# A nanobody against an actinomycete pyridoxamine 5'-phosphate oxidase domain protein

Our starting design was a nanobody of 122 residues: EVQLVESGGGLVQPGGSLTLSCAASGFTISIYYMAWYRQAPGKKRELVAGIDIFGDTRYADSVKGRFTISRDNAKNSVYLQMNSLRAEDTAVYYCAAGDVPDFDDYGEADYWGQGTLVTVSS

Its target was a pyridoxamine 5'-phosphate oxidase N-terminal domain-containing protein from Actinomycetes: MGPVTTEFDRVSSAKYVLLTTFRKDGTPVATPLWAAADGDRLLMWTVTDSYKVKRIRRNPEVTVAACDARGKPKGPEVPARAVILDAADTDHTRDVIARKYGILGWLTMKGSLLRRGKTGTIGLAVTADDRRG

A model of the two together, with the target as the first chain:
């Protein structure tokens, strides 16, 4: 088990995860998100029409770190790759996230679906990028 | 349908205190991520403080230890207690809400108030 995989597992168990995406000029943009482990991947839930999703479509290379509610990192950034999920996997992501965050998480998901519809939010799957030497 | 109305801004001396209020209507704040942002002249809007549905709070480093965000679900209101105010805290302060907990420093919240001006001057 390599160091990247070990740190990724630690990030995957955190209550909040700091996702860093990059602008075209390389400027990092960090966003604390709800995230939940699902096998070897970390699932995240976000607004479909957001700048972070646009950045991932252009550049799927990201970093993740465990963070507190304030967005302050609680460990090293781990290189990772993000994939924007289809409708079925986005539905699965909502279920996994709702289970992690309890009744309030479930209510948030249901409220969002009523106000935005199924396409107003989208799932992300994030996996460790251990190709880095 | 959704409205956020800020109040409590004004002129205050350095070192002083001020409490901002945000009254929400058209939705129940208990299942929303609520936040305060600010925008100083010539600067981009920045996150000041946020509170999620679990009551976990976050603060910009520049205000940590001086500002406190809180909410009162019964009054459907959010507050920002500002202590030890400095000249650099001068800005228009905005209440914001989102039903997806993914706010970032660039203000991707779904709902915004009109703002309330805070001026810190001697």
């Amino acid at each position: 088990m390599g160091p990247v995989t070990t740190e990724f597992d630690r990030v995957s168990s955190a209550k909040y995860v700091l996702l860093t995406t990059f602008r075209k000029d390389g400027t990092p943009v960090a966003t604390p998100l709800w995230a939940a482990a699902d096998g070897d991947r970390l699932l995240m839930w976000t607004v479909t029409d957001s700048y972070k999703v646009k950045r991932i479509r252009r550049n799927p290379e990201v970093t993740v770190a465990a963070c507190d509610a304030r967005g302050k990192p609680k460990g090293p950034e781990v290189p990772a790759r993000a994939v924007i999920l289809d409708a079925a996997d986005t539905d699965h992501t909502r279920d996994v996230i709702a289970r992690k965050y309890g009744i309030l998480g479930w209510l948030t998901m249901k409220g969002s679906l009523l106000r935005r519809g199924k396409t107003g939010t989208i799932g992300l799957a994030v996996t460790a990028d251990d190709r880095r030497g | 349908e959704v409205q956020l109305v800020e109040s409590g801004g004004g002129l205050v001396q350095p070192g002083g205190s001020l409490t901002l209020s945000c009254a929400a209507s058209g939705f129940t704040i208990s299942i929303y991520y609520m936040a305060w942002y600010r925008q100083a002249p010539g600067k981009k809007r920045e996150l000041v403080a946020g509170i999620d549905i679990f009551g976990d709070t976050r603060y910009a480093d520049s205000v940590k230890g001086r500002f406190t965000i809180s909410r009162d679900n019964a009054k459907n209101s959010v507050y920002l207690q500002m202590n030890s105010l400095r000249a650099e805290d001068t800005a228009v302060y905005y209440c914001a809400a989102g039903d997806v907990p993914d706010f970032d420093d660039y203000g991707e919240a779904d709902y915004w108030g009109q703002g309330t001006l805070v001026t810190v001057s001697s």

Every structure and binding effect here was computed, and would need experiments to confirm it. Numbering runs sequentially along each chain and follows no antibody scheme.

All three binding loops met the target. CDR1 reached its Arg115, while CDR2 lay against its Tyr16, Trp34 and Leu104. The acidic CDR3 covered target Trp45 and formed salt bridges with Lys52, Arg115 and Arg116. Each round edited the best design so far, which I'll call the baseline.

## CDR2 and the flank of CDR3

Round one put glycine in place of Asp56 in CDR2. The aspartate had formed a salt bridge with target Lys15, hydrogen-bonded to Tyr16 and rested against Ala69. With this edit, the binder was predicted to hold the target more loosely, and the baseline stood. No reliable pose emerged, but glycine presumably gave up those interactions and made the loop more flexible.

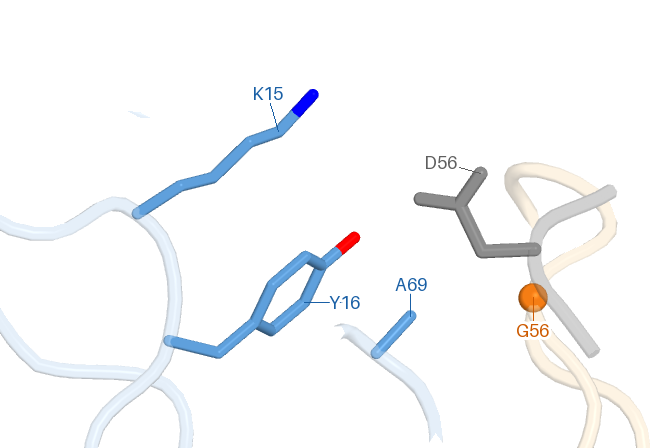
Glycine (orange) in place of binder Asp56 (gray), with target Lys15, Tyr16 and Ala69 in blue. In every panel, a dashed line is a polar contact in that particular model; the description keeps to bonds found in a majority of the models.

Round two tried serine in place of Thr57, which only grazed target Ala69 and Arg70. The verdict on predicted binding was no real change, so threonine stayed. Serine grazed the same residues, and although some CDR3 contacts shifted, the missing methyl group seemed to matter little.

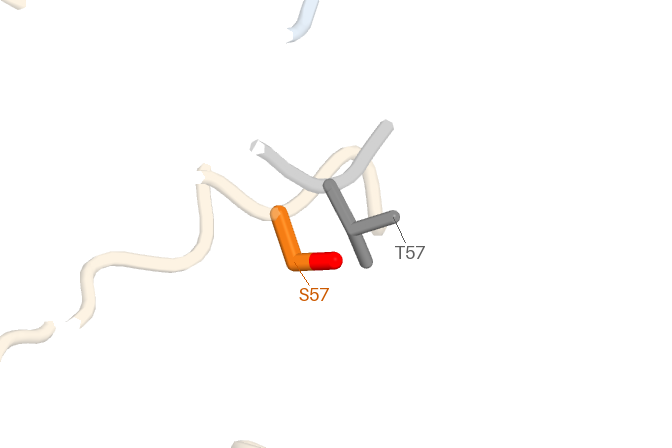
Serine in place of binder Thr57, with no target residue near enough to draw.

In round three we had leucine in place of Tyr106, a CDR3 residue that hydrogen-bonded to target Arg23 and lay against it and Val29. Following this edit, predicted binding was essentially unaltered, and the baseline remained. Leucine found no lasting contact, but binder Asp105 gained a salt bridge to target Arg55, among other adjustments that may have offset the loss.

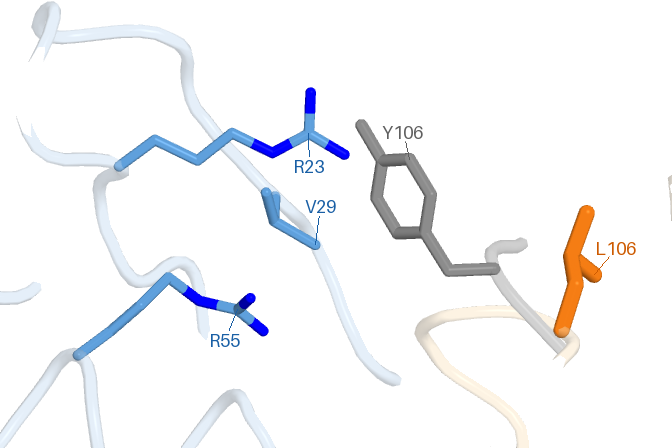
Leucine in place of binder Tyr106, with target Arg23, Val29 and Arg55.

Round four put arginine in place of Asp56, the partner of target Lys15, Tyr16 and Ala69. Here the binder was expected to bind more loosely, and the edit was dropped. Its pose was uncertain, though a positive charge beside target Lys15 would plausibly be repelled. Together with the glycine result, this suggested that the aspartate itself was useful.

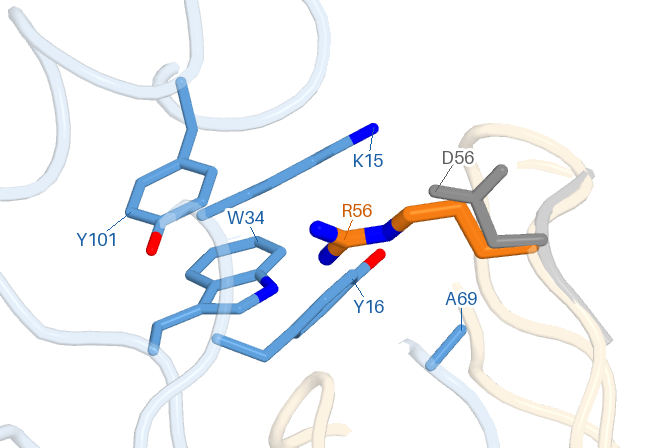
Arginine in place of binder Asp56, laid onto the earlier design's pose, with target Lys15, Tyr16, Trp34, Ala69 and Tyr101.

## Around the target's Arg115 and Trp34

Round five brought phenylalanine in place of Tyr32, which hydrogen-bonded from CDR1 to target Arg115. The computed verdict was improved binding, and this became the baseline. The ring now packed against that arginine. An aromatic face can suit arginine's flat, charged end, and it may have served better here than a hydroxyl that also competes for water.

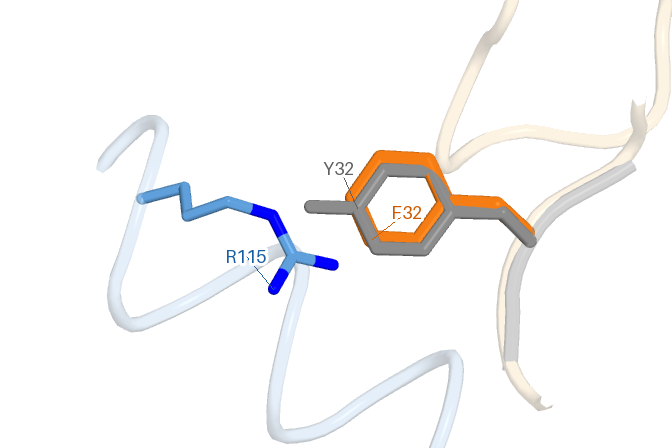
Phenylalanine in place of binder Tyr32, with target Arg115.

Round six combined histidine in place of Tyr33, glutamine in place of Asp99 and glutamate in place of Asp105. Of the old residues, only Asp99 in CDR3 had steady contacts, touching target Ser112 and forming salt bridges with Arg115 and Arg116. Following these edits, predicted binding was enhanced, and all three were carried forward.

Binder His33 now rested on target Trp34, and binder Glu105 paired with target Arg23 and Arg55. The new glutamine lay along the target's helix at Thr108, Gly111 and Ser112, hydrogen-bonding to the Ser112 backbone and to Arg115. Longer reach in CDR3 may have helped, but this round alone could not apportion the credit.

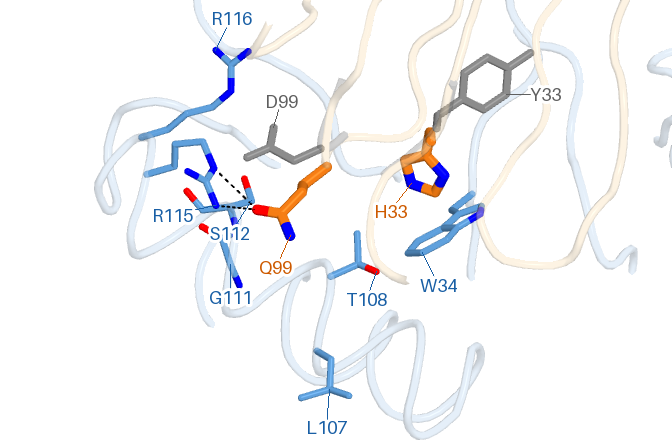
Glutamine in place of binder Asp99 and histidine in place of Tyr33, with target Trp34, Thr108, Ser112, Arg115 and Arg116.

## CDR2 and the target's aromatic patch

Round seven tried phenylalanine in place of Arg58, which lay against target Tyr16, Pro32 and Gly71 and hydrogen-bonded to the Ala69 backbone. This binder was predicted to bind much like the baseline, so arginine stayed. The ring kept the packing and added target Arg70, but the hydrogen bond went, and binder Asp56 lost touch with target Tyr16. Gains and losses probably cancelled.

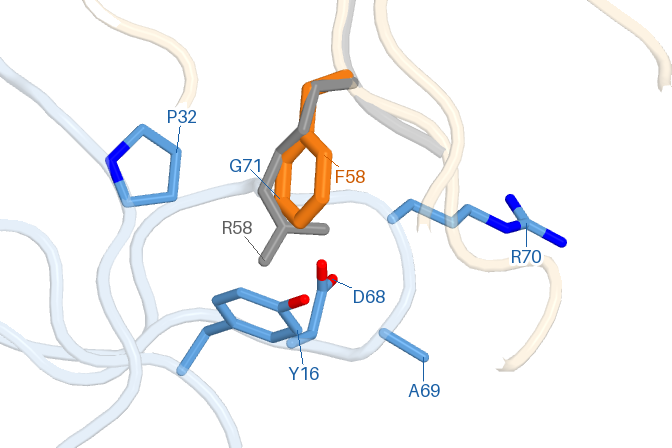
Phenylalanine in place of binder Arg58, with target Tyr16, Pro32, Ala69, Arg70 and Gly71.

Round eight put leucine in place of Ile31, methionine in place of Phe54 and phenylalanine in place of Tyr106. The isoleucine's backbone had hydrogen-bonded to target Thr108, Phe54 had sat among target Trp34, Tyr101 and Leu104, and Tyr106 had touched target Tyr51. The modelled verdict was greatly worsened binding, and the set was discarded. No dependable pose was found. Losing a rigid ring from an aromatic patch was one plausible cause, but no edit was tested alone.

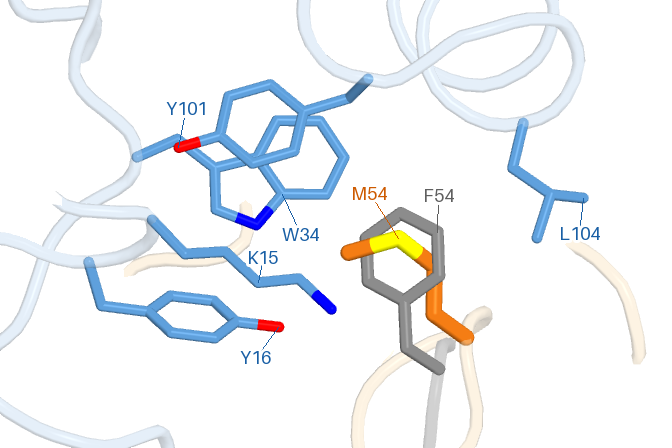
Methionine in place of binder Phe54, with target Lys15, Tyr16, Trp34, Tyr101 and Leu104.

## CDR3 and the middle of the interface

Round nine introduced asparagine in place of Gly98, leucine in place of Phe103 and leucine in place of Glu108. The glycine had no stable contact, and the phenylalanine only brushed target Thr31. The glutamate lay on target Val47 and Ser50, paired with Lys52, and hydrogen-bonded through its backbone to Arg116. After these edits, predicted binding was enhanced, giving a new baseline.

Binder Leu108 kept the packing and backbone bond without the salt bridge. Asn98 just reached target Arg116, Leu103 made no steady contact, and binder Glu105 gained contacts with target Ser50 and the Tyr51 backbone. A nonpolar neighbour may have suited target Val47, though the gain belonged to the edits as a group.

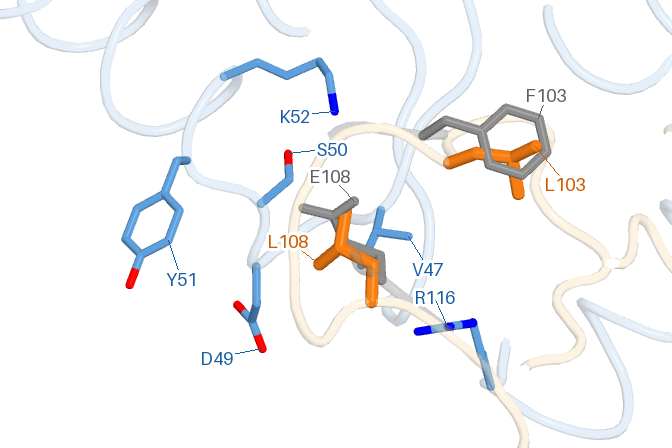
Leucines in place of binder Glu108 and Phe103, with target Val47, Ser50, Tyr51, Lys52 and Arg116.

Round ten put phenylalanine in place of His33, the CDR1 residue resting on target Trp34. With this edit, the binder was predicted to bind more tightly, and it became the baseline. The new ring touched both Tyr16 and Trp34 of the target, and binder Asn98 gained a hydrogen bond to target Arg116. Better aromatic packing probably outweighed the loss of binder Phe54's contact with target Trp34 and binder Asp56's hydrogen bond to target Tyr16.

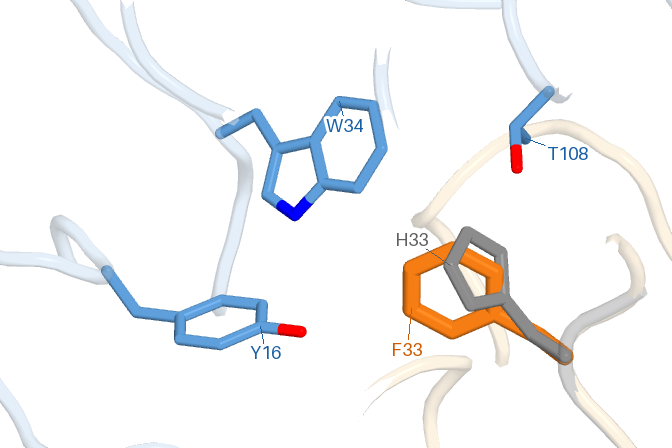
Phenylalanine in place of binder His33, with target Tyr16, Trp34 and Thr108.

Round eleven combined tyrosine in place of Ile53, alanine in place of Val100 and isoleucine in place of Leu108. On the target, Ile53 had touched Trp34 and Leu104; Val100 had covered Trp45, Val47 and Arg116; and Leu108 had lain on Val47 and Ser50. The predicted verdict was much weaker binding, so none was kept. Without a trustworthy pose, I can only suggest crowding by tyrosine, a gap left by alanine, or awkward branching in isoleucine.

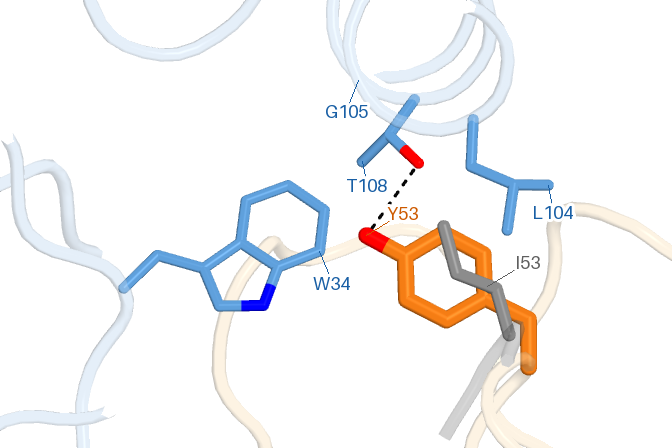
Tyrosine in place of binder Ile53, with target Trp34, Leu104, Gly105 and Thr108.

## CDR3 along the target's helices

Round twelve restored aspartate in place of Gln99, which lay along target Thr108, Gly111 and Ser112 and hydrogen-bonded to Ser112 and Arg115. Following this reversal, predicted binding was sharply reduced, and glutamine stayed. Aspartate regained salt bridges to target Arg115 and Arg116, but lost Thr108, Gly111 and the bond to the Ser112 backbone. Binder Glu105 lost contacts too. Fitting the helix apparently mattered more here than matching its charge.

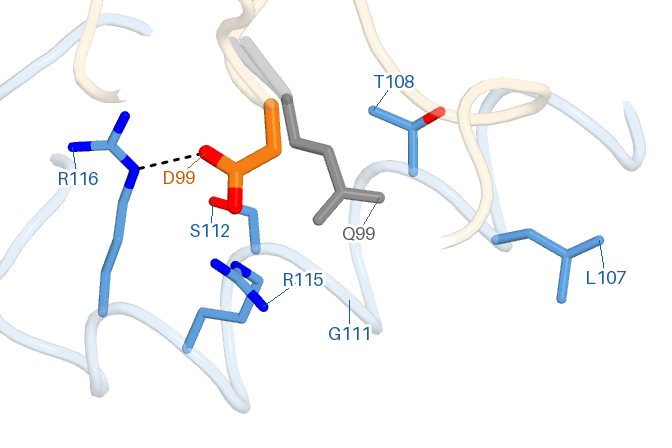
Aspartate in place of binder Gln99, with target Thr108, Gly111, Ser112, Arg115 and Arg116.

Round thirteen put serine in place of Ile31, threonine in place of Glu105 and tyrosine in place of Leu108. The isoleucine had contacted target Leu107 and Thr108, and the leucine target Val47, Ser50 and Arg116. The glutamate had lain on target Ser50 and Tyr51, hydrogen-bonded to the Tyr51 and Lys52 backbone, and paired with Lys52's charge. This binder was expected to bind far more loosely, and was set aside.

Binder Ser31 preserved the old contacts, but Thr105 had no lasting partner, and Tyr108 kept only target Val47. That pointed toward the CDR3 edits without separating them.

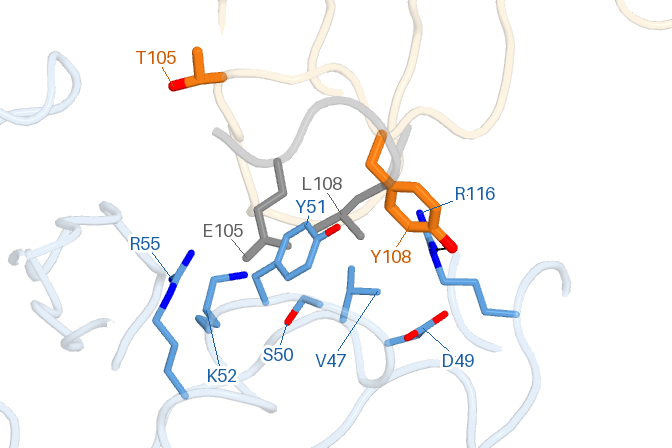
Tyrosine in place of binder Leu108 and threonine in place of Glu105, with target Val47, Ser50, Tyr51, Lys52 and Arg116.

Round fourteen tried isoleucine in place of Glu105, changing only that partner of target Ser50, Tyr51 and Lys52. The computed verdict was far weaker binding, so glutamate remained. Isoleucine made no stable contact, the pose shifted, and binder Ile31 and Gln99 lost hydrogen bonds to target Thr108 and Arg115, respectively. As the threonine variant had hinted, a long acidic side chain here probably helped anchor the binder.

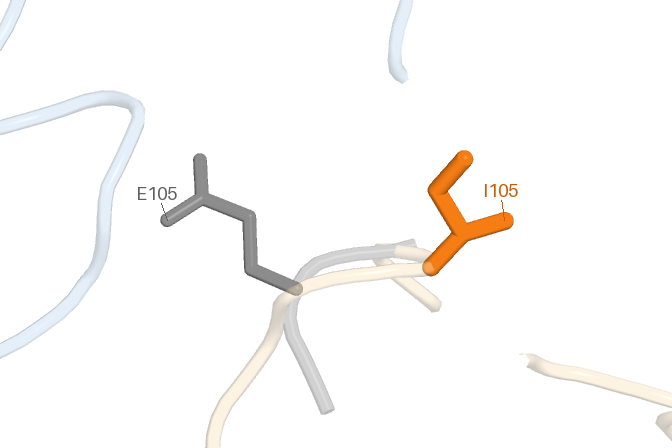
Isoleucine in place of binder Glu105, with the old binder laid onto the new pose and no target residue near enough to draw.

## The CDR2 edge and the target's Lys52

Round fifteen put asparagine in place of Thr57, still in light contact with target Ala69 and Arg70. Following this edit, predicted binding was about the same, and the baseline held. Asparagine touched those residues just as lightly, as serine had, suggesting a peripheral position that tolerated small polar side chains.

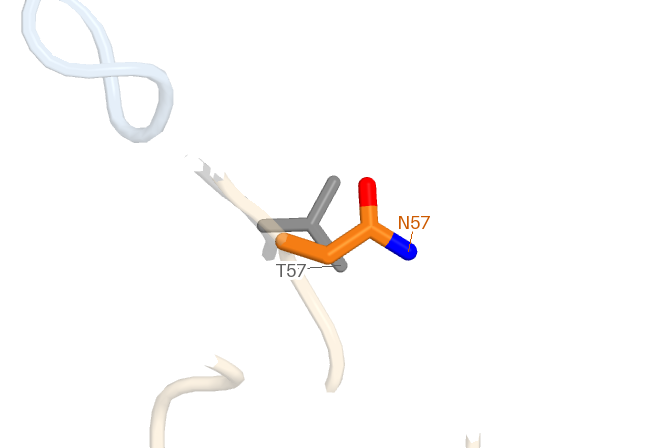
Asparagine in place of binder Thr57, with no target residue close enough to show.

Round sixteen combined tyrosine in place of Phe33, histidine in place of Asp102 and tryptophan in place of Glu105. The phenylalanine had packed against target Tyr16 and Trp34, the aspartate against target Thr31 and Leu33, and the glutamate against target Ser50 and Tyr51. Both acids had paired with target Lys52. This binder was predicted to bind far more loosely, and was not kept. No convincing pose was available to explain why. Stripping those acids from around the lysine was a likely contributor, though the added hydroxyl could also have mattered.

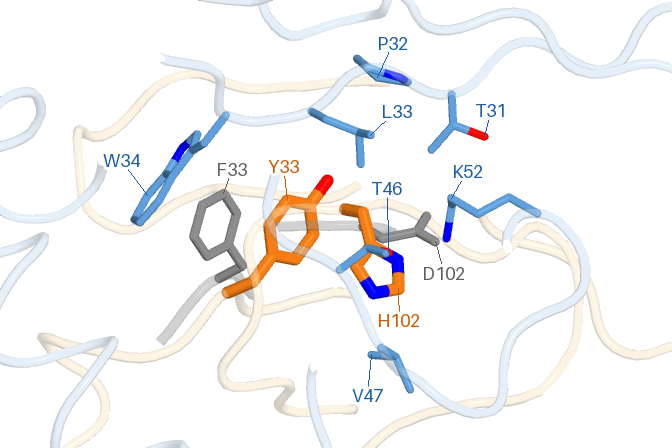
Histidine in place of binder Asp102 and tyrosine in place of Phe33, with target Thr31, Leu33, Trp34 and Lys52.

## The interface as a whole

The best design came from round ten, and was predicted to bind far better than the start: EVQLVESGGGLVQPGGSLTLSCAASGFTISIFFMAWYRQAPGKKRELVAGIDIFGDTRYADSVKGRFTISRDNAKNSVYLQMNSLRAEDTAVYYCAANQVPDLDEYGLADYWGQGTLVTVSS

It carried Phe32, Phe33, Asn98, Gln99, Leu103, Glu105 and Leu108, and its interface was modelled with confidence.

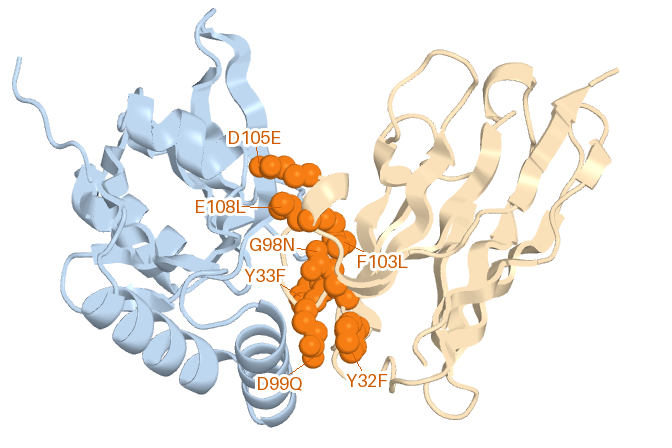
The final complex, with the target pale blue, the binder pale orange and side chains that differ from the start as orange spheres.

So what did this target want? In CDR1, the predictions favored phenylalanine at binder position 32, against target Arg115, and at 33, against target Tyr16 and Trp34. They favored acids at particular sites: aspartate at binder position 56 beside target Lys15, and glutamate at 105, reaching target Lys52 and the nearby backbone. At binder position 99, they strongly preferred glutamine's fit along the helix to aspartate's charge.

The evidence was less direct for the binder's nonpolar Ile53, Phe54, Val100 and Leu108 and its acidic Asp102, which all sat in the interface but were edited only in groups. Binder positions 57, 58 and 106 tolerated the single edits tried, without gain.

The predictions argued against removing the acids facing the target's lysines, reshaping several nonpolar contacts at once, or adding an acid simply because arginines were near. They favored a binder whose rings and nonpolar side chains covered the target's aromatic surface, with polar side chains long enough to reach its backbone.